Biochemist: The target is a PqqD family protein from an Acidimicrobiia bacterium.

Target sequence: MTKVGPTAEHLIETEVGGDISLYDPTSERVVVLNATASDIWRLCDGEQTLDEVIDLIAKAYDQRPDEIRPHVTTTIEQFREEGFLVS

Starting nanobody, numbered sequentially: DVQLVESGGGVVQPGGSLRLSCVASGYTSGINAMGWYRQAPGKEREKVAHIYREDIASYADSAKGRFTISRDESKNTVYLQMNSLRPEDTAAYYCRAFVKLGRVDYWGQGTLVTVSS

Structural biologist: The structures and binding effects are all computed, and only experiments could confirm them.

Biochemist: What happens with the nanobody mutations Y52T, Y59I and K100R?

Structural biologist: In CDR2, Y52 lies against target R42, L43 and D45 and hydrogen-bonds to D45 and Q48, while Y59 has no stable contact. In CDR3, K100 touches target T7, pairs with E13 and hydrogen-bonds to the W41 backbone. The combination is predicted to diminish binding. No reliable pose emerges. Threonine is probably too short to replace Y52, but the effects can't be separated.

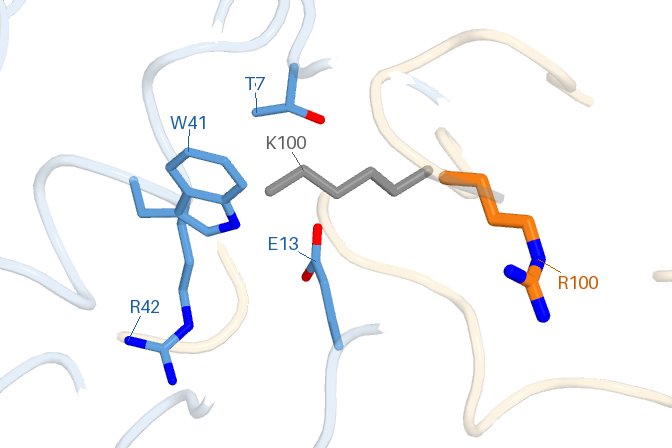
K100R near target T7, E13, W41 and R42, with the old side chain gray, the new one orange and target residues blue. Here and below, any dashes link polar atoms that lie close in one sampled model; the text counts only contacts that most of the models share.

Biochemist: How about N32I, H50S and S58N?

Structural biologist: N32, in CDR1, hydrogen-bonds to the target's R42 backbone. In CDR2, H50 grazes target E47 and Q48, and S58 rests on target L56. This set is predicted to be harmful, and the nanobody's placement becomes uncertain. Isoleucine's side chain cannot hydrogen-bond, which may contribute.

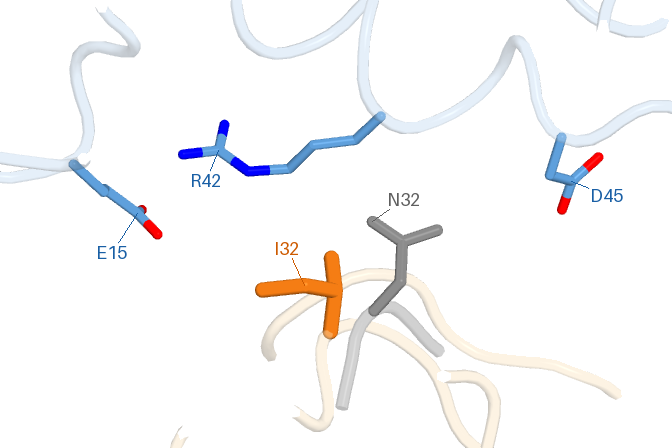
N32I beside target E15, R42 and D45.

Biochemist: And S58N with R103F?

Structural biologist: S58 touches target L56, while R103, in CDR3, lies on target P6 and hydrogen-bonds to the T7 backbone. The pair is predicted to diminish binding. There is no dependable structure to inspect, though a phenylalanine ring could not supply that hydrogen bond.

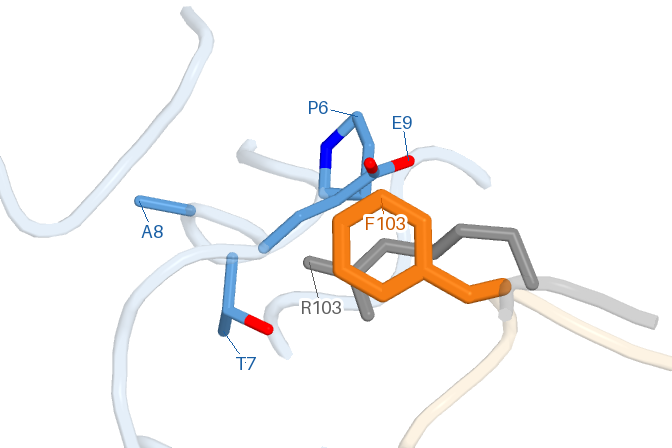
R103F near target P6, T7, A8 and E9.

Biochemist: What do I56Y and R103I do?

Structural biologist: I56, in CDR2, nestles among the target's helical residues D39, L43, L56 and A60, and R103 meets target P6 and T7. These mutations are predicted to be harmful, with no clear binding mode. Tyrosine may crowd the helical patch, or losing arginine may be enough.

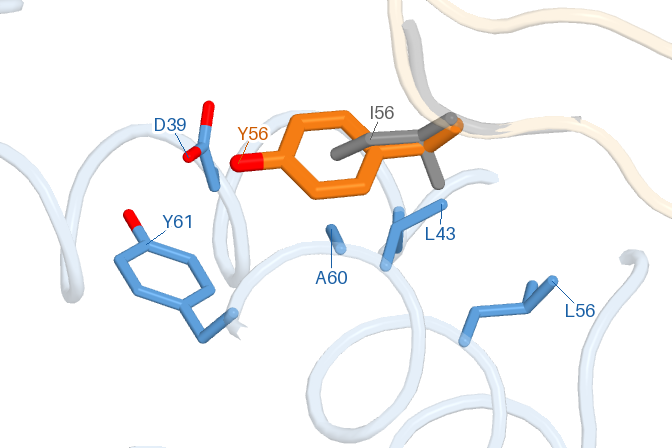
I56Y among target D39, L43, L56, A60 and Y61.

Biochemist: What about Y59W alone?

Structural biologist: Y59 has no consistent target partner, yet the mutation is predicted to diminish binding. The pose becomes uncertain, and the contacts don't explain why.

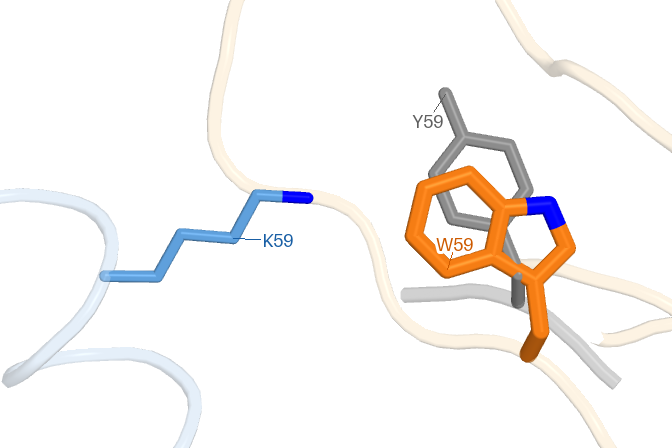
Y59W near target K59.

Biochemist: And R103S alone?

Structural biologist: This removes the arginine that meets target P6 and T7, and it is predicted to be harmful. No trustworthy pose results. The change is isolated here, suggesting that arginine's long reach and hydrogen bonding matter at this target loop.

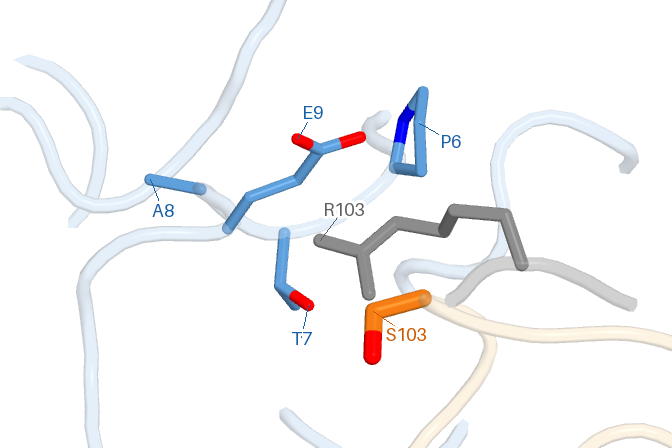
R103S beside target P6, T7, A8 and E9.

Biochemist: How does L101P fare?

Structural biologist: L101, in CDR3, makes no lasting target contact. Proline is predicted to boost binding, so this mutant becomes the parent sequence. P101 sits against target T7 and D45, and its backbone hydrogen-bonds to T7. Elsewhere, H50 settles against target E47 and S58 hydrogen-bonds to target Q48. Proline restricts the backbone and may hold CDR3 in a suitable shape.

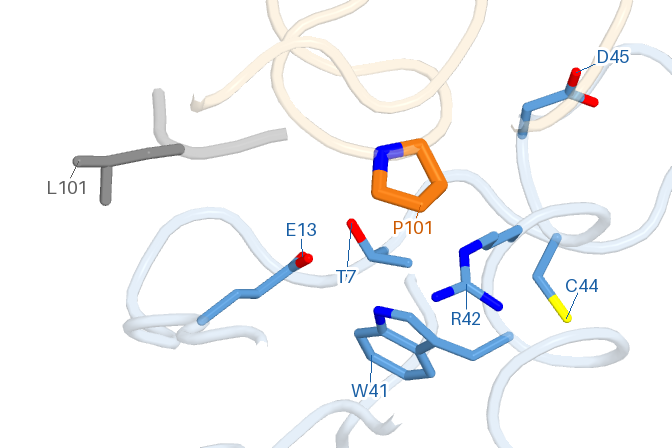
L101P with target T7, E13, W41, R42, C44 and D45.

Biochemist: What does R53N do to that parent sequence?

Structural biologist: R53, in CDR2, forms a salt bridge with target E15 and leans on target R42 despite their like charges. Asparagine is predicted to diminish binding, leaving the pose unresolved. Losing the attraction probably costs more than relieving the repulsion saves.

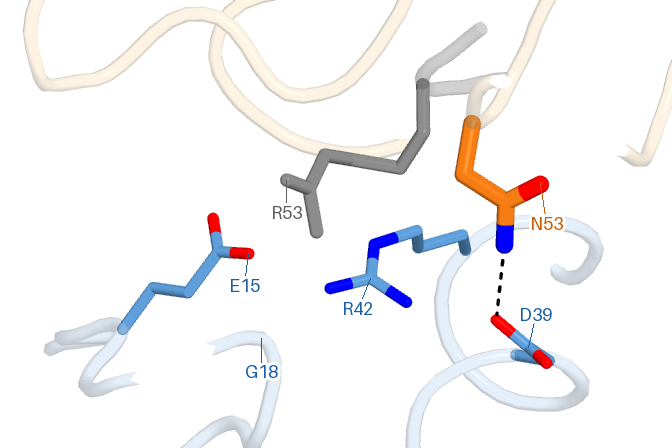
R53N near target E15, G18, D39 and R42.

Biochemist: What about H50N with F98K?

Structural biologist: H50 rests on target E47, while F98, in CDR3, has no regular partner. The pair is predicted to be helpful and joins the parent sequence. K98 forms salt bridges with target D45 and E47, although N50 only brushes E47 and S58 loses its bond to target Q48. A positive charge facing this acidic loop is the likely benefit, but neither mutation appears alone.

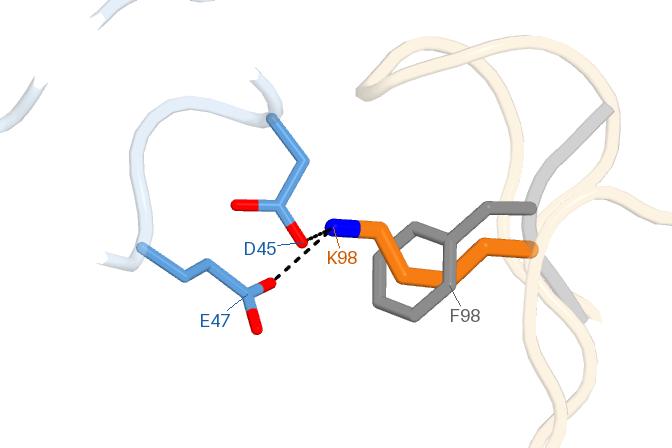
F98K beside target D45 and E47.

Biochemist: And N32R with V104I?

Structural biologist: N32 hydrogen-bonds to the target's R42 backbone, and V104, in CDR3, has no persistent contact. Together they are predicted to boost binding, and both mutations carry forward. R32 trades the backbone bond for a salt bridge with target E13, while I104 remains unengaged. The charge pair may explain the gain, though an indirect contribution from I104 is possible.

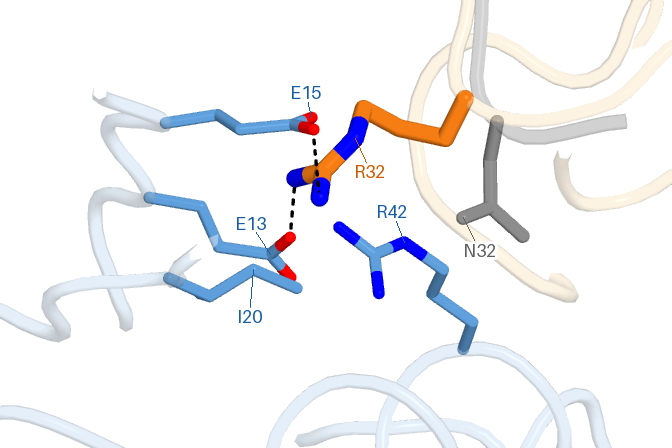
N32R near target E13, E15, I20 and R42.

Biochemist: What if the reversal R32N comes with E54R?

Structural biologist: R32 pairs with target E13, while E54, in CDR2, has no stable partner. This combination is predicted to be harmful. N32 touches and hydrogen-bonds to target R42, and R54 pairs with target D39. Meanwhile, the nanobody's R53 leaves D39, its partner in the parent sequence, for target E15 and R42, and Y52 stops resting on target D45. R54 may merely displace its neighbor, too little to offset the lost E13 bridge.

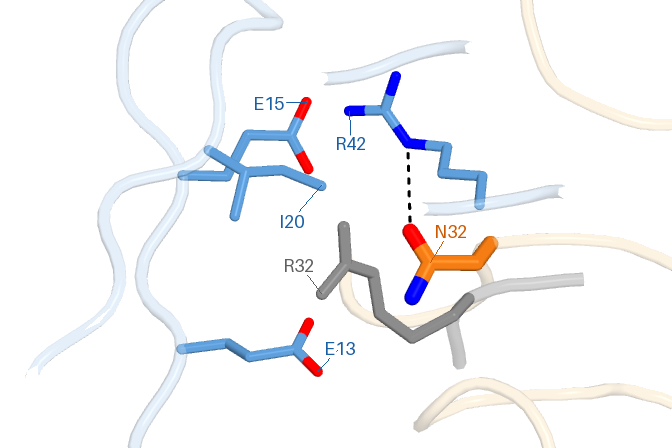
R32N near target E13, E15, I20 and R42.

Biochemist: And R32N with D55N and S58K?

Structural biologist: R32 again starts paired with target E13. In CDR2, D55 skims target A60 and S58 touches target L56. The trio is predicted to boost binding and gives the new parent sequence. K58 keeps the L56 contact, hydrogen-bonds to target Q48 and forms a salt bridge with target E52. N55 and N32 hydrogen-bond to the target backbone at A60 and R42, respectively. Salt bridges also appear from the nanobody's K47, K75 and K100 to target E47, E15 and E13. Lysine seems well suited to position 58, with a hydrocarbon stem for leucine and a charged tip for glutamate, but removing D55's negative charge may help too.

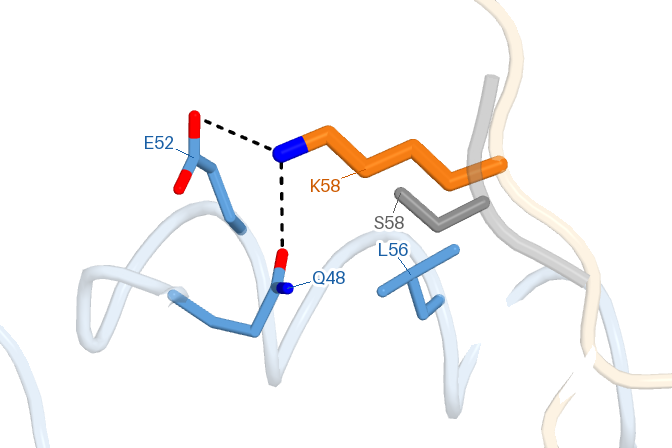
S58K beside target Q48, E52 and L56.

Biochemist: How do K58N and K98F compare?

Structural biologist: K58 engages target Q48, E52 and L56, and K98 pairs with target E47. Replacing them is predicted to diminish binding. N58 keeps Q48 and L56 but loses E52, and F98 only grazes target D45 and E47. The salt bridges from framework K47 and K75 also disappear. Poorer charge complementarity is the likely cause.

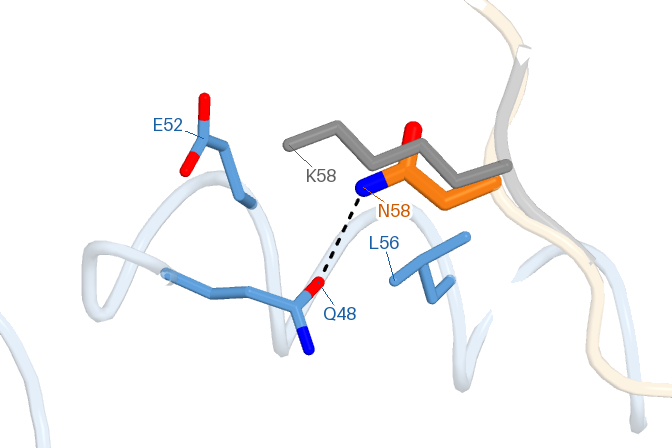
K58N beside target Q48, E52 and L56.

Biochemist: What about E54S, K58N and G102Y?

Structural biologist: E54 has no firm contact, K58 meets target Q48, E52 and L56, and G102, in CDR3, brushes target E9. The set is predicted to be harmful. N58 again lacks the E52 bridge, S54 hardly reaches target D39 and R42, and Y102 finds no steady partner. R53 and K75 lose their bridges to target D39 and E15. Those losses plausibly outweigh added contacts from the nanobody's I56 and K98.

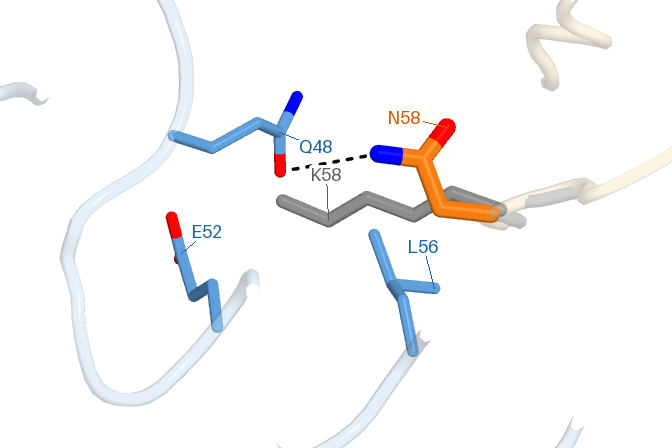
K58N with target Q48, E52 and L56.

Biochemist: What happens with Y52F, R96F and P101L?

Structural biologist: Y52 lies against target R42, L43 and D45, hydrogen-bonding to D45 and Q48. R96, in CDR3, pairs with target E47, and P101 now only skims target E9. These mutations are predicted to diminish binding sharply. F52 retains only target L43, F96 has no stable contact, and L101 still skims E9. Losing the hydroxyl, the charge and proline's rigidity could each contribute.

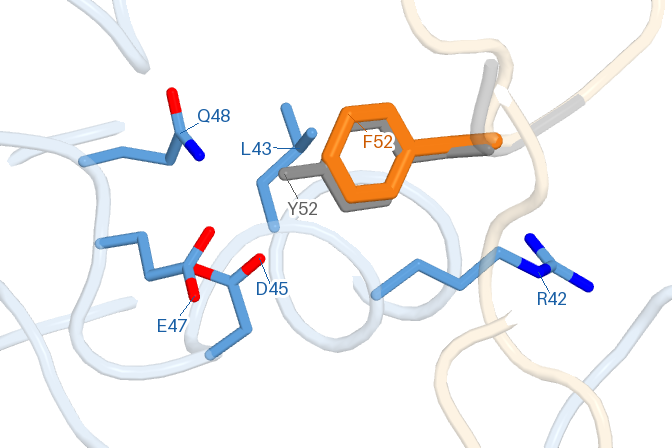
Y52F among target R42, L43, D45, E47 and Q48.

Biochemist: And N32Q alone?

Structural biologist: N32 hydrogen-bonds to the target's R42 backbone. Lengthening it to glutamine is predicted to be harmful. Q32 makes only glancing contact with target R42 and D45, although K98 gains a bridge to target D45 and K100 a hydrogen bond to target T7. The extra methylene probably misplaces the amide, without offering arginine's charge in return.

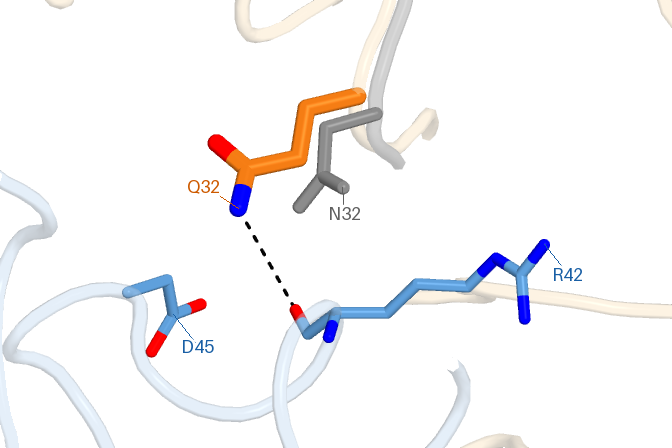
N32Q beside target R42 and D45.

Biochemist: How about N32H with R103K?

Structural biologist: N32 has that same backbone bond. R103 rests on target P6 and E9, forms a salt bridge with E9 and hydrogen-bonds to the T7 backbone. The pair is predicted to be very harmful. H32 keeps the bond and rests against target R42, but K103 holds no lasting contact, and K75 loses target E15. Position 103 is the likelier cause, suggesting that charge alone cannot replace arginine's broad guanidinium group, though histidine may share the blame.

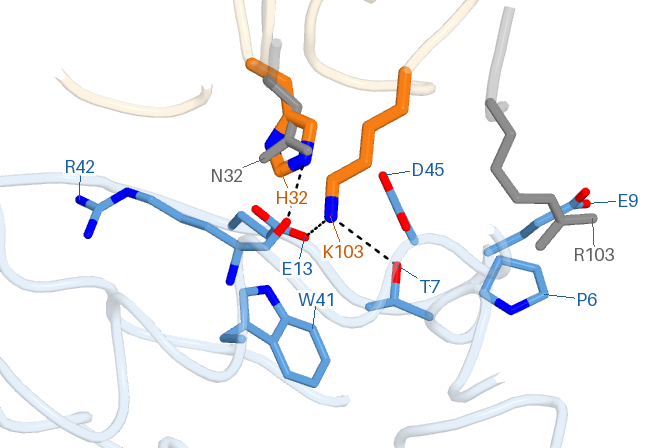
R103K and N32H with target P6, T7, E9, E13, W41, R42 and D45.

Biochemist: Which design comes out best overall?

Structural biologist: The one carrying H50N, D55N, S58K, F98K, L101P and V104I, with position 32 back at asparagine. It is predicted to bind far better than the starting nanobody, and its interface is modelled with confidence.

Its sequence is: DVQLVESGGGVVQPGGSLRLSCVASGYTSGINAMGWYRQAPGKEREKVANIYRENIAKYADSAKGRFTISRDESKNTVYLQMNSLRPEDTAAYYCRAKVKPGRIDYWGQGTLVTVSS

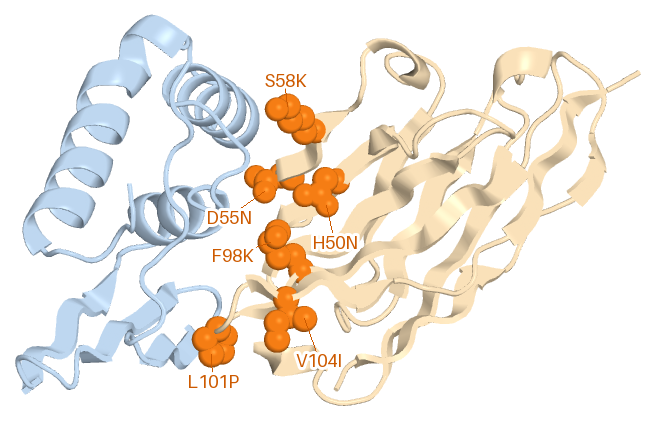
The whole final complex, with the target pale blue, the nanobody pale orange and side chains that differ from the start as orange spheres.

Biochemist: So what does this target want from a binder?

Structural biologist: The predictions favor a CDR2 core surrounded by positive charges. Tyrosine at 52 offers a ring for the target surface around R42 and L43 and a hydroxyl for D45 and Q48, while isoleucine at 56 fits against target D39, L43 and A60. Around them, the nanobody's K47, R96 and K98 converge on target E47. K58 pairs with target E52, R53 with target D39, K75 with target E15, and K100 with target E13.

They also favor side chains that hydrogen-bond to the target backbone: arginine at 103 and asparagine at 32 and 55, although arginine at 32 can reach target E13 instead. Proline is preferred at 101, probably for loop shape.

The predictions argue against removing the charges at 53, 58, 96 and 98 or the hydroxyl at 52, though much of that evidence comes from combined mutations. They also disfavor glutamine at 32, tryptophan at 59 and replacing R103, apparently even with lysine. Added positive charge seems most useful where it reaches an acidic partner without displacing a neighbor.